The binder covers a surface loop and the neighboring strands of a cyclic-phosphate processing Receiver domain-containing protein from Mycobacteriales. This patch mixes charged side chains with leucine, proline and aromatic residues. All structures and outcomes here come from computational prediction, so real binding may differ.

Target sequence: MAPDVVGNRLKFSGRSAPVPVLSPPMKLFVDDLRDPPDTTWTVVRTSAEALEILRSGVLVTDLSLDHDLGGDDTSRPVVLYLAEYGGWPAIVRVHSANPVGIEWLTGMVERYGPGVSR

Starting binder, a 68-residue minibinder: MSRRKRKRLYKFMAAKLFGKAELYWELIDFEDRHGEGPTAEQYIEWFKKNGIELTEEDIEFLREVVDR

A model of the two together, with the target as the first chain:
Amino acid sequence: MAPDVVGNRLKFSGRSAPVPVLSPPMKLFVDDLRDPPDTTWTVVRTSAEALEILRSGVLVTDLSLDHDLGGDDTSRPVVLYLAEYGGWPAIVRVHSANPVGIEWLTGMVERYGPGVSR
Amino acid sequence: MSRRKRKRLYKFMAAKLFGKAELYWELIDFEDRHGEGPTAEQYIEWFKKNGIELTEEDIEFLREVVDR
């Protein structure tokens, strides 16, 4: 049964809810300012949103990372998660304008992941 | 470059290179090869060399956000 909805929302009793059986592979673009090069990318604007997707079990084939995501947020937690738990997308790009951020992200992806694609 | 100008530049780049993903990634690589970022004229030359049309308004936009 789906979790109870707070308030006056749908109830699920006595029947199976439709379940998304399989999501298509995803290309994930993590950036608070930029738009991706085409509509094949899914955009998230925060590290938390990116992590939610990576933890969900959706197959992510391409990951493109900005470093600075506004305020104190960065994509470092995304890379730390992948370094610890694996499940690296086959293709990882870094598209940051922050040279310190580029160095940090690239170093982690090269050491623990598939290396940075160009 | 300020965050506001960077946002304007990025929207311009996305619009001009929409559907041309390989050129989009090449532009990022071009930017990375220029330590403090390309000048407006370097951007203009890059776009023209790669077959991207620029209006007079586009050229002034680039000069404003990149060089000023």

The binder's first helix lies against target L33 and R34. A loop follows, passing target P37, D38 and T39, and the second helix reaches target F29, W41, R93 and H95.

## Round 1: Y10->H

Binder Y10, in the first helix, rests against target L33 and R34. Our model suggests that Y10->H greatly hinders recognition of the target. The variant cannot be placed reliably, so its contacts are unknown. Histidine's smaller, more polar ring may cover the leucine and the arginine's stem poorly.

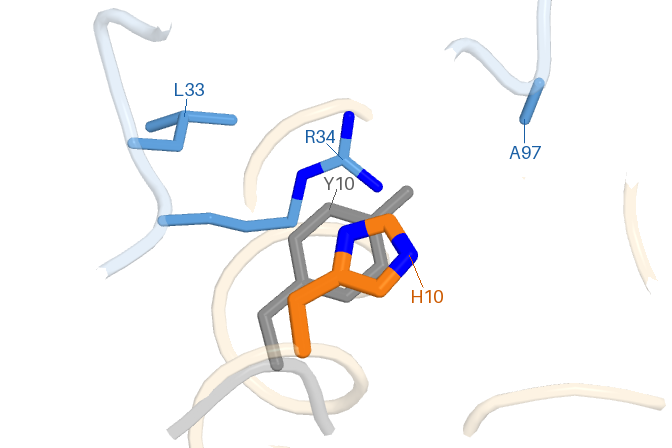
Y10->H near target L33, R34 and A97, with the old side chain in gray, the new one in orange and target residues in blue. These views use one predicted model apiece and draw its polar contacts as dashes; the text counts only contacts that most of the models share.

## Round 2: R6->P

Binder R6, a turn earlier, also leans on target L33. R6->P is predicted to make a worse binder, and no dependable pose emerges. Proline lacks both a long side chain and a backbone NH, so it may lose the contact and distort the helix.

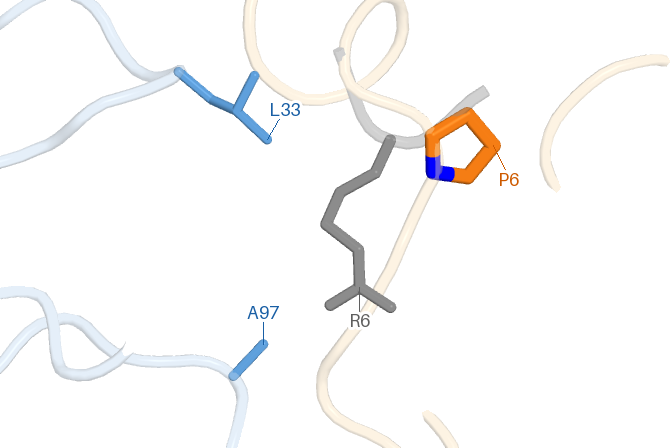
R6->P near target L33 and A97, overlaid on the earlier design's pose.

## Round 3: Y10->F

This substitution removes only the hydroxyl from binder Y10, whose ring meets target L33 and R34. With Y10->F, the binder is predicted to bind far worse, and its placement is uncertain. A ring alone appears insufficient, which suggests that the hydroxyl matters beside this charged loop.

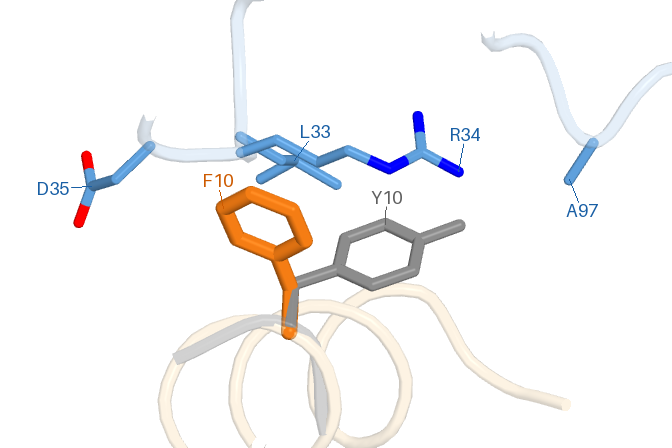
Y10->F near target L33, R34 and D35, superimposed on the earlier design's pose.

## Round 4: K7->Q

Binder K7 is another first-helix residue touching target L33. In simulations of the complex, the K7->Q variant is predicted to bind more favorably than the running best, and it is carried forward. Glutamine keeps the same contact, so the contacts do not explain the gain. Removing a positive charge from a very basic stretch of helix may help.

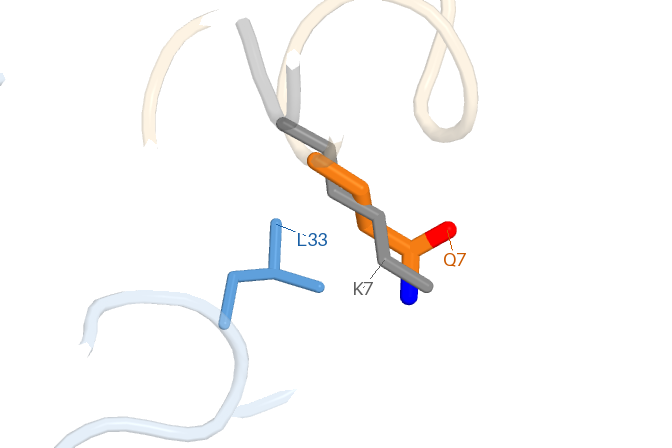
K7->Q beside target L33.

## Round 5: A14->S

Binder A14, further along the first helix, just grazes target D35. Our model suggests that A14->S enhances recognition of the target, and it joins the running best. Serine's contact with D35 is equally faint. A small polar group may suit the aspartate's surroundings, but no new bond accounts for the improvement.

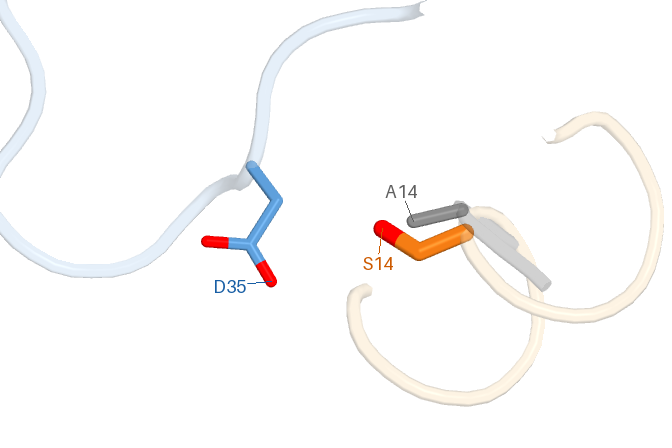
A14->S beside target D35.

## Round 6: A21->E

Binder A21, early in the second helix, sits against target P37. A21->E is expected to give a better binder, and it is kept. Glutamate retains the proline contact while adding a salt bridge to target K27 and a hydrogen bond to target W41. These partners, beyond alanine's reach, seem to outweigh repulsion from nearby target D38.

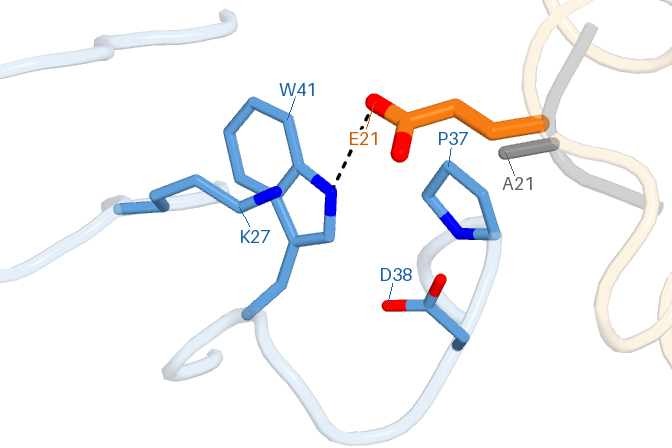
A21->E among target K27, P37, D38 and W41.

## Round 7: W25->L

Binder W25, in the second helix, nestles against target F29, P37, W41 and R93. With W25->L, the binder is expected to bind far worse, and the model finds no trustworthy pose. Leucine is hydrophobic but probably too small to span the patch covered by tryptophan's flat rings.

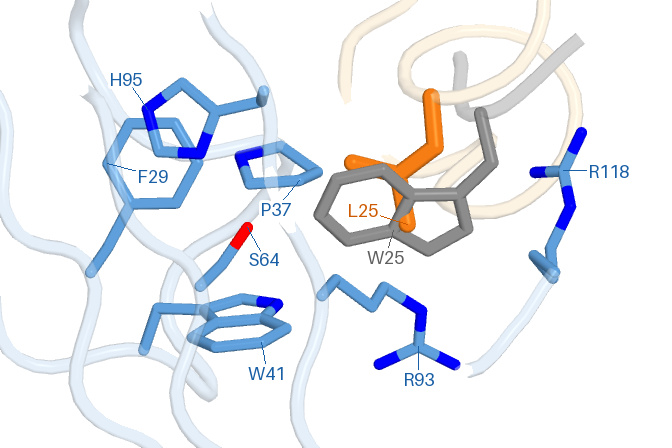
W25->L with target F29, P37, W41 and R93 nearby.

## Round 8: Q7->E

Binder Q7 lies against target L33. In simulations, the Q7->E variant is computed to bind about as favorably as the running best, which keeps its glutamine. Glutamate makes the same contact. As lysine did too, the touch on L33 probably relies on the side chain's carbon stem, with a neutral or acidic tip preferred to a basic one.

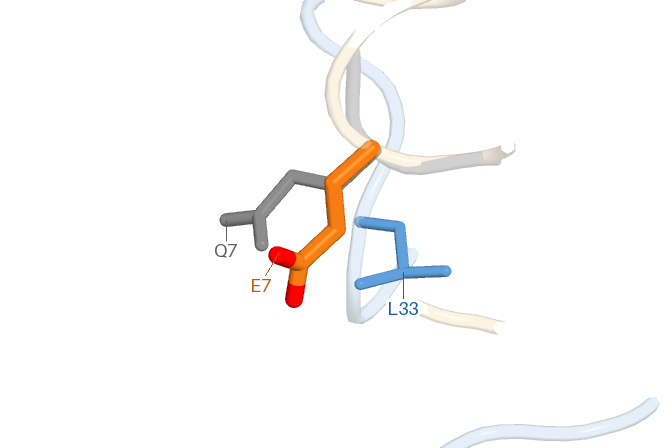
Q7->E beside target L33.

## Round 9: F18->N

Binder F18, in the loop between the helices, covers target D38 and T39. Our model suggests that F18->N hinders recognition of the target. Asparagine only brushes target P37, and the backbone hydrogen bond between binder G19 and P37 disappears. The phenyl ring may therefore both supply contact and hold the binder's loop in position.

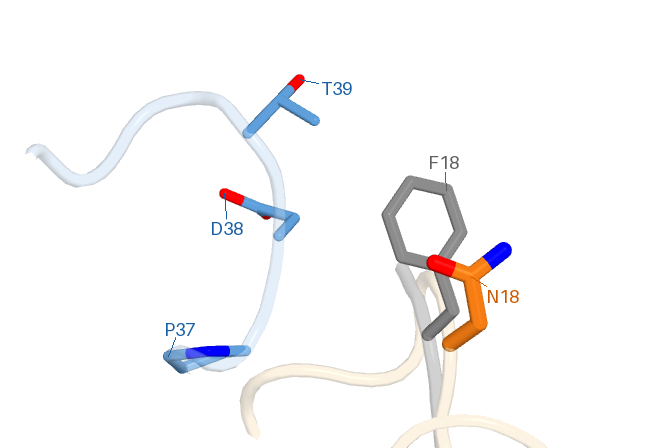
F18->N near target P37, D38 and T39.

## Round 10: S14->D

Binder S14 lightly touches target D35 and P36. S14->D is predicted to yield a worse binder. Aspartate presses against D35 and hydrogen bonds to its backbone, but this brings like charges together. A hydrogen bond that binder Y10 makes to target R34 in the running best is also lost. Repulsion plausibly costs more than the closer contact returns.

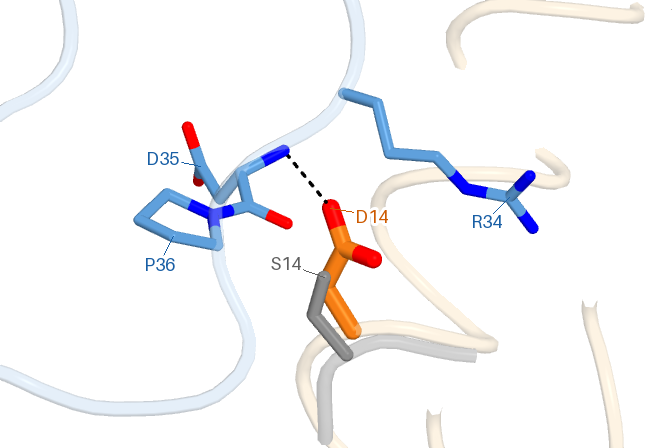
S14->D near target R34, D35 and P36.

## Round 11: M13->Q

Binder M13, in the first helix, makes only glancing contact with target R34. With M13->Q, the binder is predicted to bind about as well as before, so methionine stays. Glutamine hydrogen bonds to R34 while binder Y10 stops doing so, and binder E21 settles against target W41. Exchanging one of the arginine's partners for another may leave little net change.

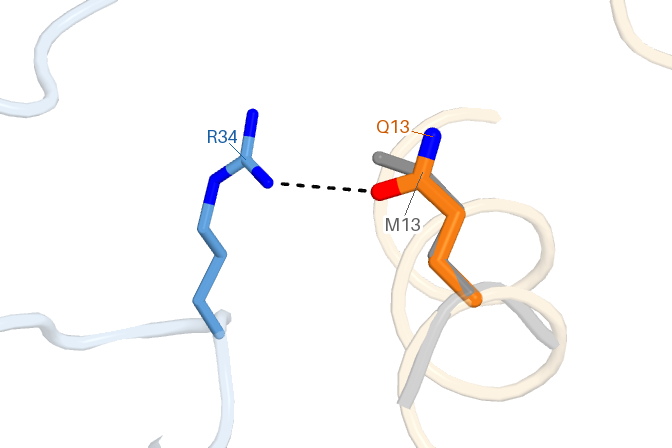
M13->Q beside target R34.

## Round 12: D32->R

The binder's own D32, in the second helix, skims target I102. In simulations, the D32->R variant is expected to bind about as favorably as the running best and is not adopted. Arginine hydrogen bonds to the backbone of target V94 and S96 and lies along target H95 and I102. These added contacts bring no clear benefit, perhaps because immobilizing and desolvating a long, charged side chain offsets them.

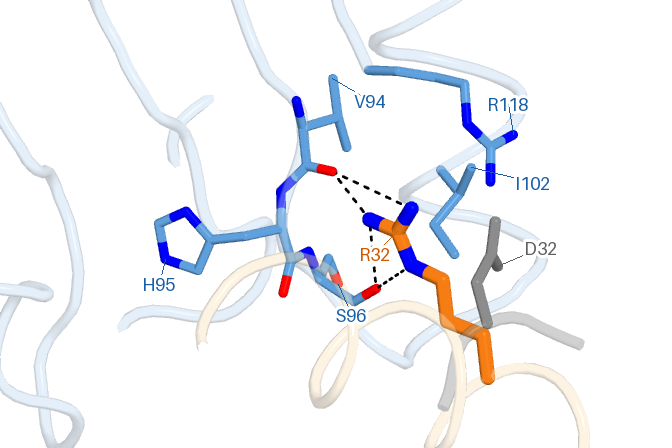
Binder D32->R near target V94, H95, S96 and I102.

## Round 13: Y10->K

In the running best, binder Y10 contacts target L33 and R34 and hydrogen bonds to the latter. Our model suggests that Y10->K severely hinders recognition of the target. Lysine forms a salt bridge with target D66 but puts its positive charge against R34. Binder S14 gains contact with target D35, including a hydrogen bond to its backbone.

Meanwhile, binder positions 3, 6 and 10 all lose their hold on target L33, and binder E21 loses its hydrogen bond to target W41. The tyrosine seems to help seat the whole first helix.

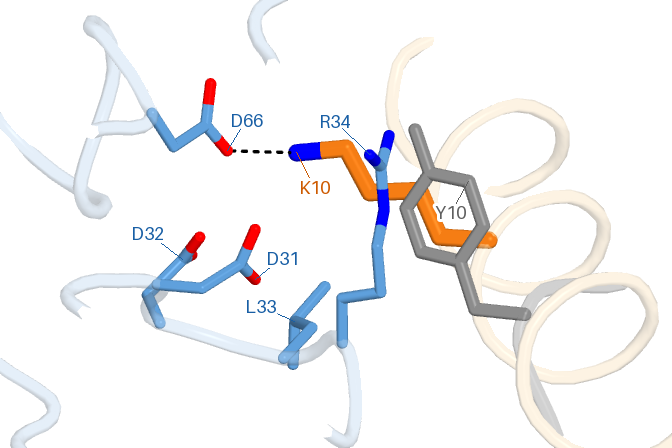
Y10->K near target L33, R34 and D66.

## Round 14: Y10->D

Here an acid replaces binder Y10, the ring against target L33 and R34. Y10->D is expected to make a far worse binder. Aspartate touches R34 and forms a salt bridge with it, and binder S14 hydrogen bonds to the backbone of target D35. However, positions 6 and 10 both leave L33, and binder R6 ends up near the like-charged R34.

Since either charge fails here, as do histidine and phenylalanine, the site likely needs tyrosine's combination of a large ring and a hydroxyl.

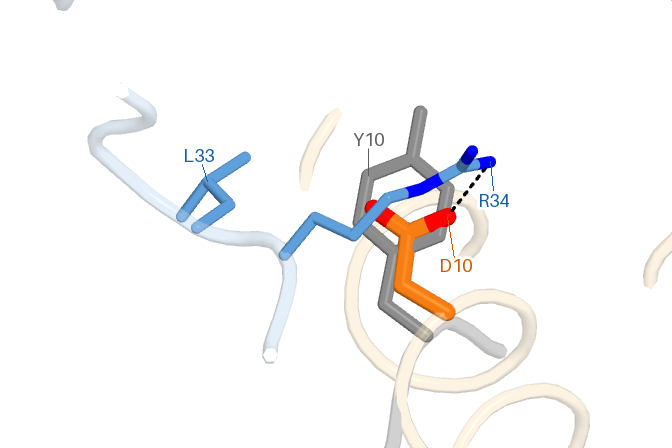
Y10->D beside target L33 and R34.

## Round 15: W25->M

Methionine offers a flexible hydrophobic chain in place of binder W25, which meets target F29, P37, W41 and R93. With W25->M, the binder is expected to bind far worse. Methionine only grazes those residues and target S64, and binder Y24 loses contact with F29. Binder E21 gains contact with W41 and a salt bridge to R93, without making up the loss. As with leucine, the missing broad aromatic surface is the likely cause.

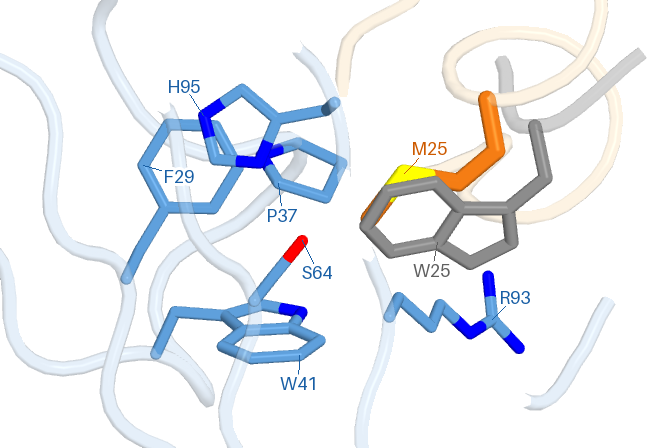
W25->M among target F29, P37, W41, S64 and R93.

## Round 16: E31->Y

Binder E31, in the second helix, forms a salt bridge with target R34. In simulations, the E31->Y variant is predicted to bind far less favorably than the running best. Tyrosine rests on target A97 instead, while binder Y10 loses its hydrogen bond to R34 and binder R6 leaves target L33. The glutamate may hold the arginine where the first helix can engage it.

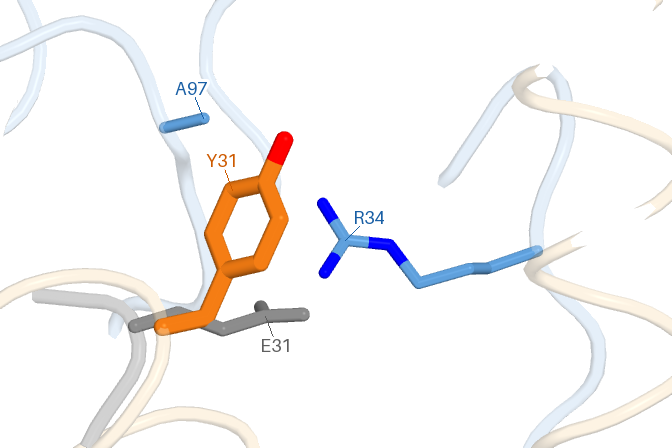
E31->Y near target R34 and A97.

## The final design

The best design overall carries K7->Q/A14->S/A21->E. It is predicted to bind far better than the starting binder, with a confidently modelled interface.

Final sequence: MSRRKRQRLYKFMSAKLFGKEELYWELIDFEDRHGEGPTAEQYIEWFKKNGIELTEEDIEFLREVVDR

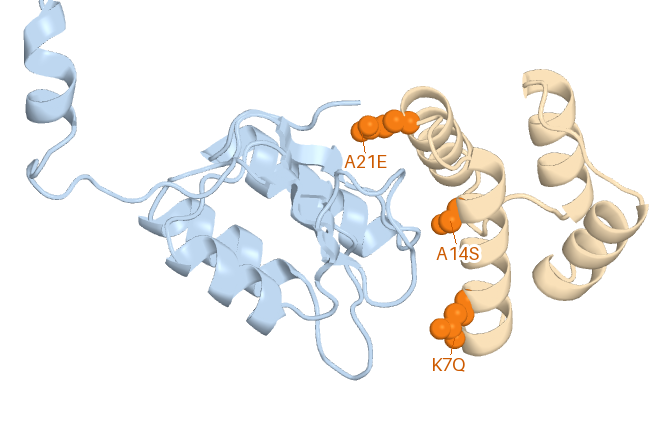
The whole final complex, with the target in pale blue, the binder in pale orange and side chains that differ from the start as orange spheres.

## What this target wants

The predictions favor two aromatic anchors on the binder: tyrosine at 10, against target L33 and R34, and tryptophan at 25, across target F29, P37, W41 and R93. Every replacement tried at either position carries a large predicted penalty. Binder F18 also appears to support the interface, covering target D38 and T39 beside the backbone bond from binder G19 to target P37.

Around these anchors, the predictions favor glutamate at 31 for target R34, glutamate at 21 for target K27 and W41, serine at 14, and glutamine or glutamate at 7. Binder positions 13 and 32 tolerate the substitutions tried but gain nothing clear from them.

The predictions argue against proline at 6, an acid at 14 beside target D35, and trading an aromatic anchor or the E31 salt bridge for new contacts elsewhere. Added polar contacts appear to pay off only when the existing packing survives, and not always then.